# Editing a minibinder against an iron-dependent repressor domain

The target is a bacterial protein containing the metal-binding and dimerisation domain of an iron-dependent repressor.

Target sequence: MSNEVWKEFAAHEVTHSVAHYLTTIQELRQVKGYAILKDVADGLQVTKGSVSVQIKNLKERGLVTEIDRHHLCLTEDGEKVAMQVVYNREVVTTFFHKVLGLDPESAEIDACKIEHLLSHEASEKLLGLVQLLSQDEPVVASFLKKFNSFKVTCPEHENCDVCEDVCLEGQ

The binder is a helical miniprotein of 71 residues.

Starting sequence: SEEEEVEEFIESLFSLGDEEALAKLKDEASKNPHLLEQFDYYYKRFKEQGYSISMFIIYFAFVLRRVARRA

Predicted structure:
């Protein structure tokens, strides 16, 4: 149930920290044309020593390479991971903001927490849902009216279809 | 502000079909040789990975936002 990008994502065991290192290097190169260790440390608000250790690990994993002395680049595999992570962030942010009604800052913060966890398929289907709900059609308007006025209810434990054995609302 | 102008531009892309949005995005990237190089690089990468035009538009709109925040 996965495409080539999901296979690369799983093969590299992307953690929250790895995702942030890769997307920070990608951003620096997109914005400034280069990425150096100090700028990565500043962007992540960690020490240069910590960055040096993690960069060594990312190089050993084939996600980061060094051009000239001290200039960092993403490898082909590193770019694939960073591209997927950023795509996940943008899709989830849009869903949280445009569909769920979270303010833009809250939407991005929450999306950043989970961006490295979503499969490509999940993100692609979520984008499809967002696009469908953005259509100017009567059925969409009717759904959104009901959705926005819907009050969450929690039936008794034995009749709950949402929570299996433990009711989350009662906790 | 330049960030507000970029956000308005990005919002206008979401009202368009993929082909029209892609064309507008490329025109915007062409204003800056660095952005155009990145547009061509990532467009090729997305195609090679089998990703849709919609995915590329979402991704590159984010790149525009990153660059605008620096300016």

The site on the target is almost entirely helical. Met83, Val86, Tyr87 and Leu127 offer nonpolar surface, with Gln26, Glu27 and Gln30 to one side and charged residues such as Glu76, Glu79, Lys80 and Glu90 nearby. All structures and outcomes here are computed rather than measured, with each effect based on how a structure prediction model rates the interface. Each round edits the current lead, initially the starting design.

## Helices 3 and 4 against the target

Round 1 makes Y59E in binder helix 4, which is predicted to weaken binding greatly. Tyr59 hydrogen-bonds to the target's Gln26 and Gln30 and lies against its Met83 and Val86. With glutamate, the model cannot place the binder reliably, so the new contacts are unknown. The likely cost is exchanging a ring that covers nonpolar surface for a charge that needs water. The starting design remains the current lead.

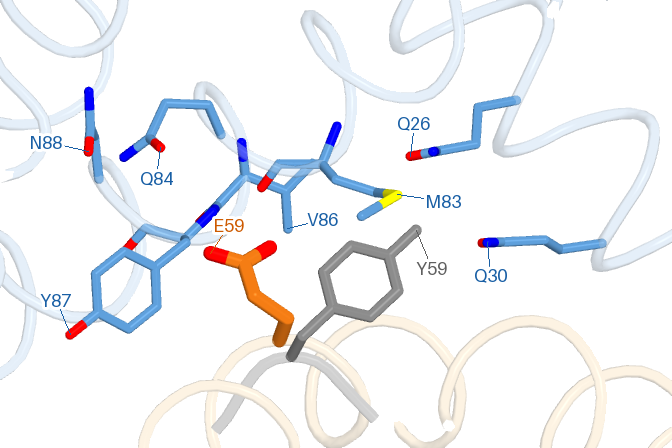
Y59E, overlaid on the earlier pose, with the old side chain gray, the new one orange and target residues including Gln26, Gln30, Met83 and Val86 blue. Here and below, any dashes link polar atoms that lie close in one sampled model; the discussion ignores those that don't recur across predictions.

Round 2 puts Q38P into helix 3, and the variant is less likely to bind, by the model. Binder Gln38 rests on target Gln30 and hydrogen-bonds to its backbone, whereas proline keeps no stable contact. Elsewhere, binder Arg45 loses its salt bridge to target Glu76, although binder Arg70 gains one to target Glu27. Proline lacks a backbone amide hydrogen and may also distort the helix. The edit is dropped.

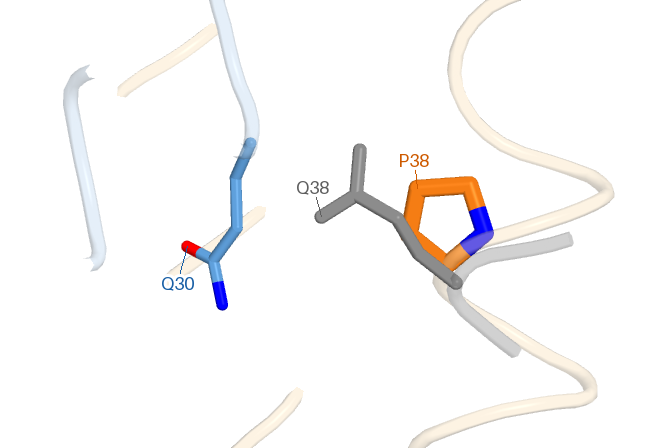
Q38P beside target Gln30.

In round 3, Q49Y at the end of helix 3 is predicted to strengthen binding. The glutamine contacts only target Lys80, while tyrosine spreads across the target's Glu76, Lys80 and Met83 and hydrogen-bonds to its Glu79. Binder Tyr42 gives up that glutamate, and binder Phe14 gains contact with target Thr94 and Leu127. A broad ring with a polar tip plausibly suits this patch of mixed character. The variant becomes the current lead.

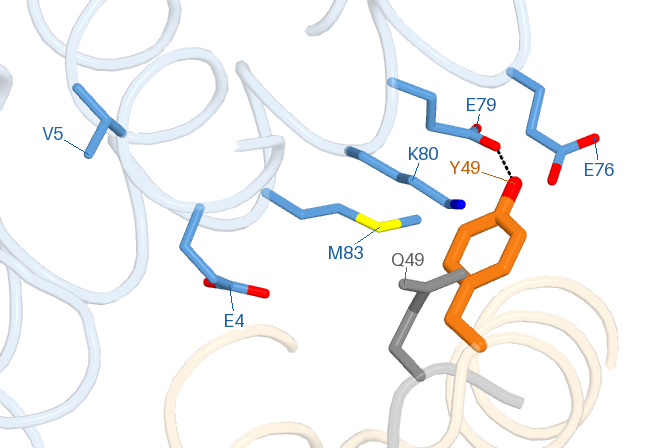
Q49Y with target residues including Glu76, Glu79, Lys80 and Met83.

Round 4 tries R66K in helix 4, with essentially no change in predicted binding. Arginine hydrogen-bonds to the target's Gln26, Gln30 and Thr23 backbone. Lysine loses these bonds but stays against target Glu27 and forms a salt bridge with it, which may compensate. The current lead keeps Arg66.

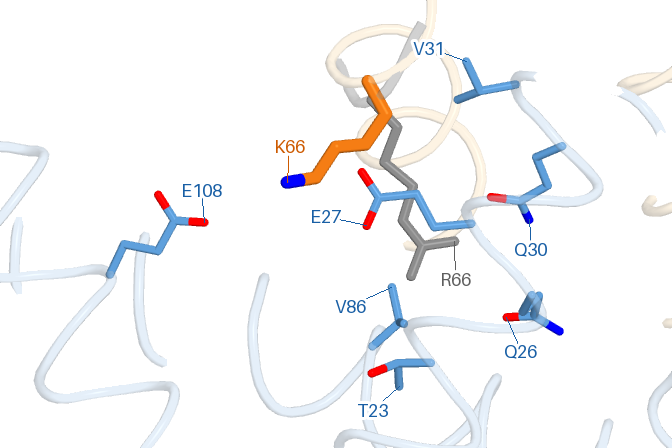
R66K among target residues including Thr23, Gln26, Glu27 and Gln30.

## The loop and the start of helix 4

Round 5 introduces S54H early in helix 4, and the result is expected to be a weaker binder. Serine only grazes target Leu127, while histidine presses against it and hydrogen-bonds to target Gln131. Meanwhile, binder Phe14 loses contact with target Leu127 and Val130. The larger side chain may gain its contacts at the expense of more useful nonpolar packing. Ser54 stays.

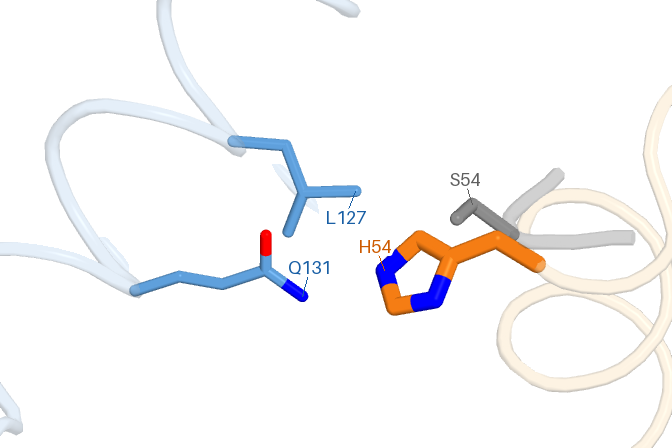
S54H with target Leu127 and Gln131.

Round 6 places S52P in the loop before helix 4, making the design more likely to bind, by the model. Both serine and proline merely brush target Glu124, so the contacts do not explain the gain. One possibility is that proline restricts the loop to a shape suited to binding. The current lead now carries Q49Y/S52P.

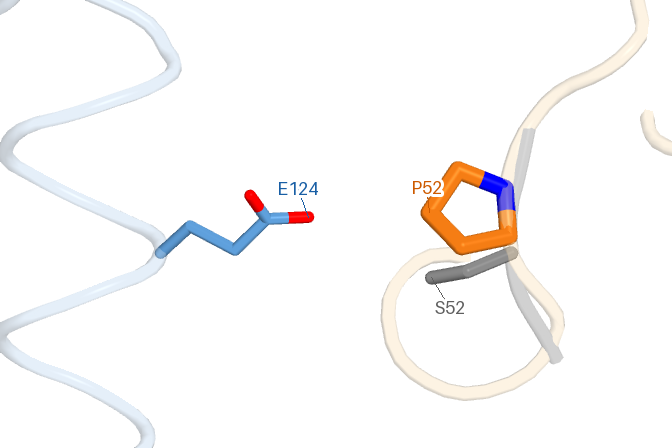
S52P near target Glu124.

## Around the target's Gln30, Met83 and Val86

In round 7, Y42L in helix 3 leaves predicted binding about the same. Tyrosine hydrogen-bonds to target Gln30 and lies against both it and target Met83, while leucine hardly reaches either. Binder Tyr51 gains contact with that methionine, so neighbouring side chains may make up for the loss. The edit is not carried forward.

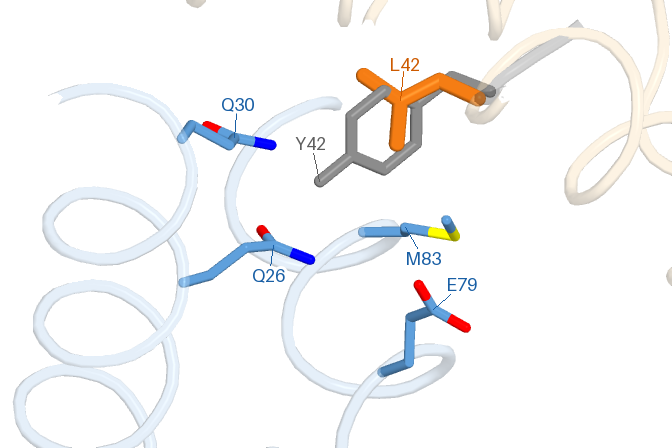
Y42L with target Gln26, Gln30, Glu79 and Met83.

Round 8 makes F62S in the middle of helix 4, and this design is expected to be a stronger binder. Phenylalanine sits against target Val86 and Arg89, whereas serine contacts target Glu90. Binder Arg66 also loses its bond to the target's Thr23 backbone and comes near the like charge of target Arg89. These contacts give no clear reason for a gain, though a small polar residue may fit the charged surroundings better than a bulky ring. The current lead becomes Q49Y/S52P/F62S.

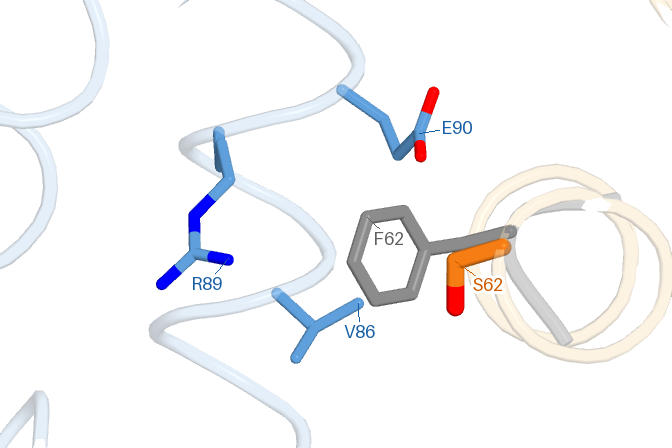
F62S with target Val86, Arg89 and Glu90.

Round 9 brings Y59F to helix 4, and the variant is about as likely to bind, by the model. Phenylalanine loses the hydrogen bonds to target Gln26 and Gln30 but still lies against the target's Gln26, Met83 and Val86. Taken with Y59E, this suggests that the ring matters more than its hydroxyl. The current lead retains Tyr59.

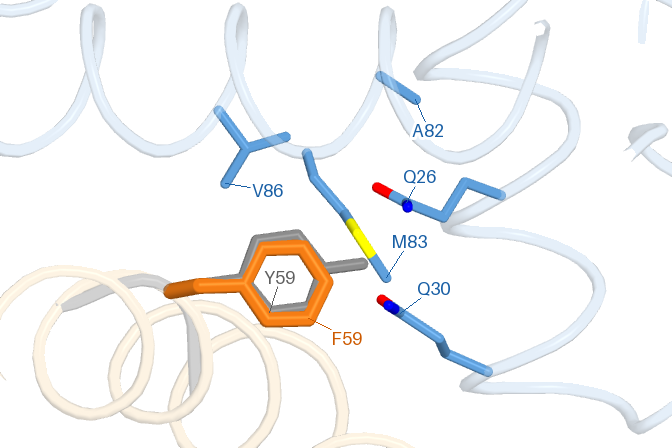
Y59F with target residues including Gln26, Gln30, Met83 and Val86.

Round 10 repeats R66K on the current lead, and predicted binding again holds level. Lysine gives up the hydrogen bonds to target Gln26 and Gln30, while staying against target Glu27 and near target Arg89. No salt bridge forms this time, so the simpler reading of both rounds is that those hydrogen bonds add little. Arg66 is kept.

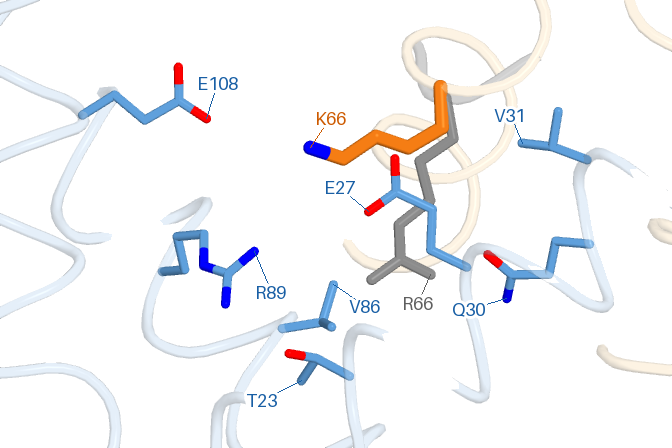
R66K with target residues including Glu27, Gln30 and Arg89.

## The flanks of the interface

In round 11, Y49R at the end of helix 3 is predicted to weaken binding. Arginine forms salt bridges with target Glu76 and Glu79 and still touches target Lys80, but lacks tyrosine's contact with target Met83. Binder Met55 also leaves that methionine. Since neither glutamine nor arginine covers it from this position, the ring's packing appears more valuable than matching charges. Tyr49 stays.

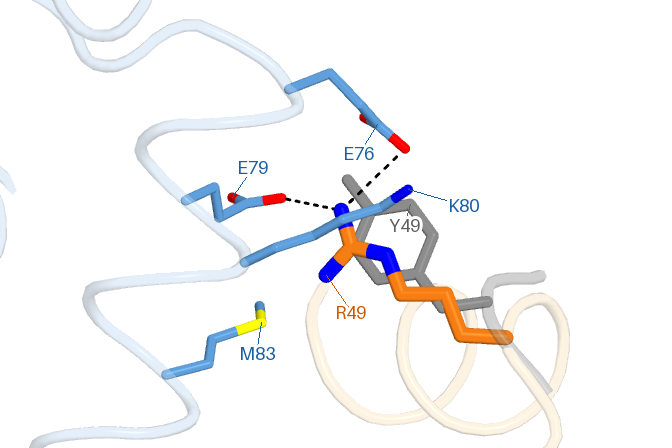
Y49R with target Glu76, Glu79, Lys80 and Met83.

Round 12 revisits S54H in helix 4, and the variant is expected to bind about as well as the current lead. Serine skims target Tyr87 and Leu127, while histidine lies against target Glu124 and Leu127 and hydrogen-bonds to the glutamate. Unlike in round 5, binder Phe14 keeps its contacts, which may explain the different outcome. Histidine helps in neither setting and is left out.

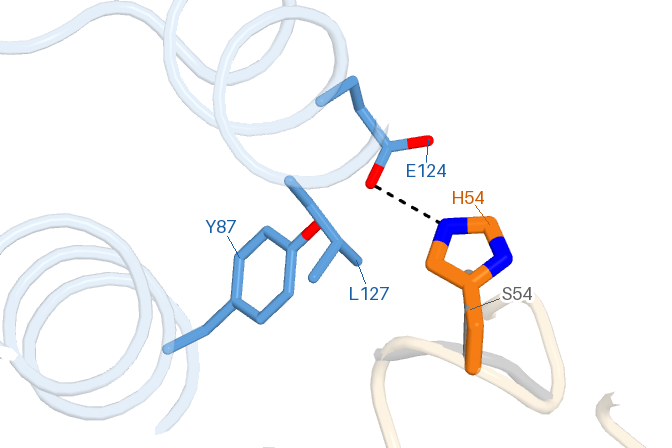
S54H with target Tyr87, Glu124 and Leu127.

Round 13 changes the loop with Y51M, to little effect on predicted binding. Tyrosine sits at the fringe of target Lys80 and Met83, whereas methionine settles against both and reaches target Val5. Binder Met55, however, loses contact with target Met83 and His120, so the gains and losses may cancel. The current lead is unchanged.

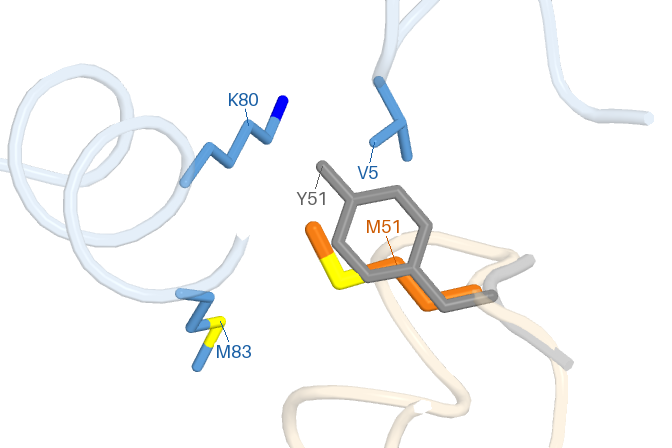
Y51M with target Val5, Lys80 and Met83.

Round 14 puts F14K into helix 1, leaving the design less likely to bind, by the model. Phenylalanine covers the target's Thr94, Leu127 and Val130, while lysine makes only glancing contact with the threonine. Binder Glu11 and Ser15 also lose their packing against target Lys98 and Ser134, respectively. A flexible, charged side chain is probably a poor match for this largely nonpolar patch. Phe14 is retained.

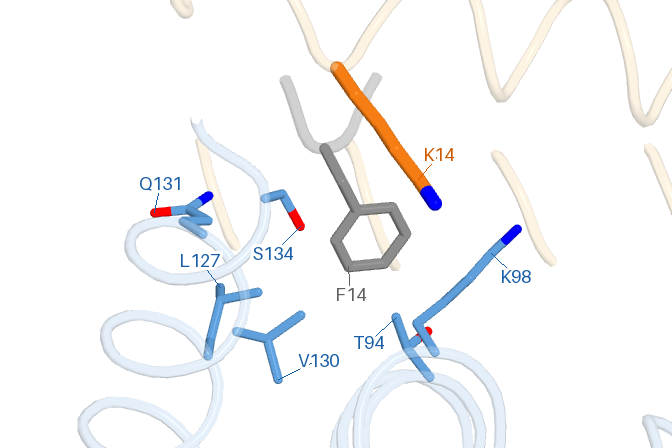
F14K with target residues including Thr94, Lys98, Leu127 and Val130.

In round 15, I58V in helix 4 is predicted neither to strengthen nor to weaken binding appreciably. Valine is one carbon smaller but meets the same target residues, Tyr87, Glu90 and Leu127. Either branched nonpolar side chain seems sufficient, and Ile58 stays.

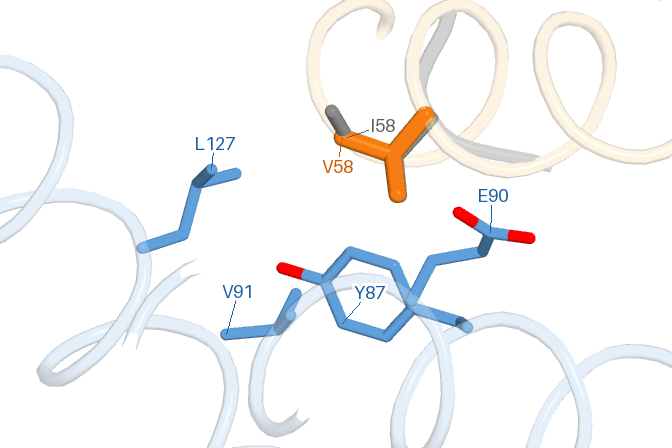
I58V with target Tyr87, Glu90, Val91 and Leu127.

Round 16 makes S30E in binder helix 2, and expected binding is much the same. Neither serine nor glutamate holds a lasting contact with the target, so the added charge is probably too remote to matter. The edit is set aside.

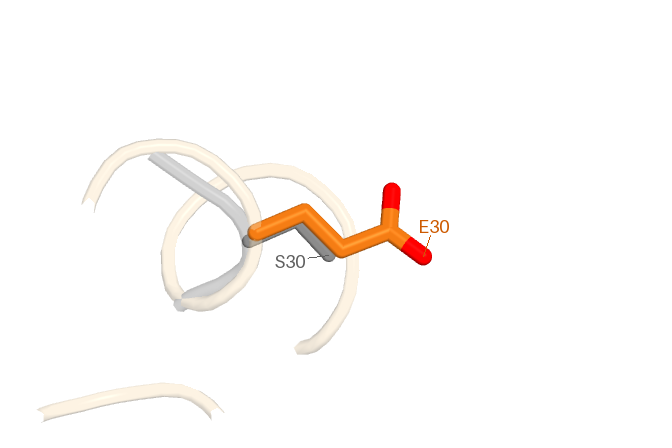
S30E on the binder, with no target residue close enough to draw.

## The interface as a whole

The best design overall carries Q49Y/S52P/F62S. It is expected to be a much stronger binder than the starting design, and its interface is predicted with confidence.

Final sequence: SEEEEVEEFIESLFSLGDEEALAKLKDEASKNPHLLEQFDYYYKRFKEYGYPISMFIIYFASVLRRVARRA

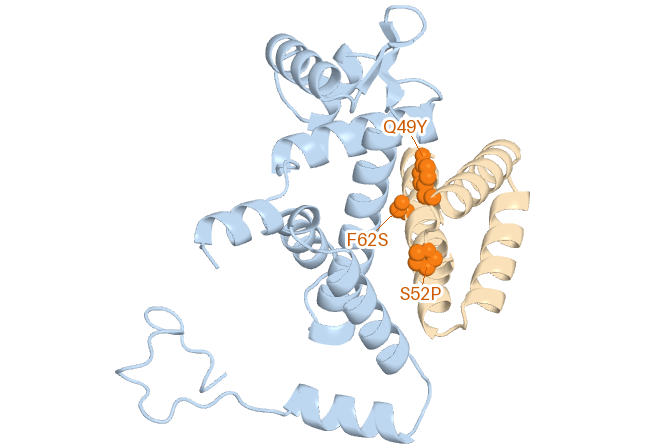
The whole complex, with the target pale blue, the binder pale orange and the Q49Y/S52P/F62S side chains as orange spheres.

The predictions favor aromatic side chains at three binder positions. Position 59 takes tyrosine or phenylalanine against target Met83 and Val86. Position 49 prefers tyrosine, spanning that methionine and its charged neighbours, and position 14 prefers phenylalanine over target Thr94, Leu127 and Val130. Isoleucine or valine serves at binder position 58.

Around these, the model favors binder Gln38 against the target's Gln30 backbone, proline in the loop at position 52, and serine over phenylalanine at position 62. Binder positions 30, 42, 51 and 66 tolerate the replacements tried. Salt bridges link binder Glu11, Arg45, Arg65 and Arg69 to target Lys98, Glu79, Glu90 and Glu108, respectively, though no round edits these residues.

The predictions argue against charged replacements for the rings at binder positions 14, 49 and 59, proline within helix 3 at position 38, and histidine at position 54 where it costs Phe14 its packing. Extra hydrogen bonds or salt bridges do not appear to make up for uncovering the target's nonpolar surface.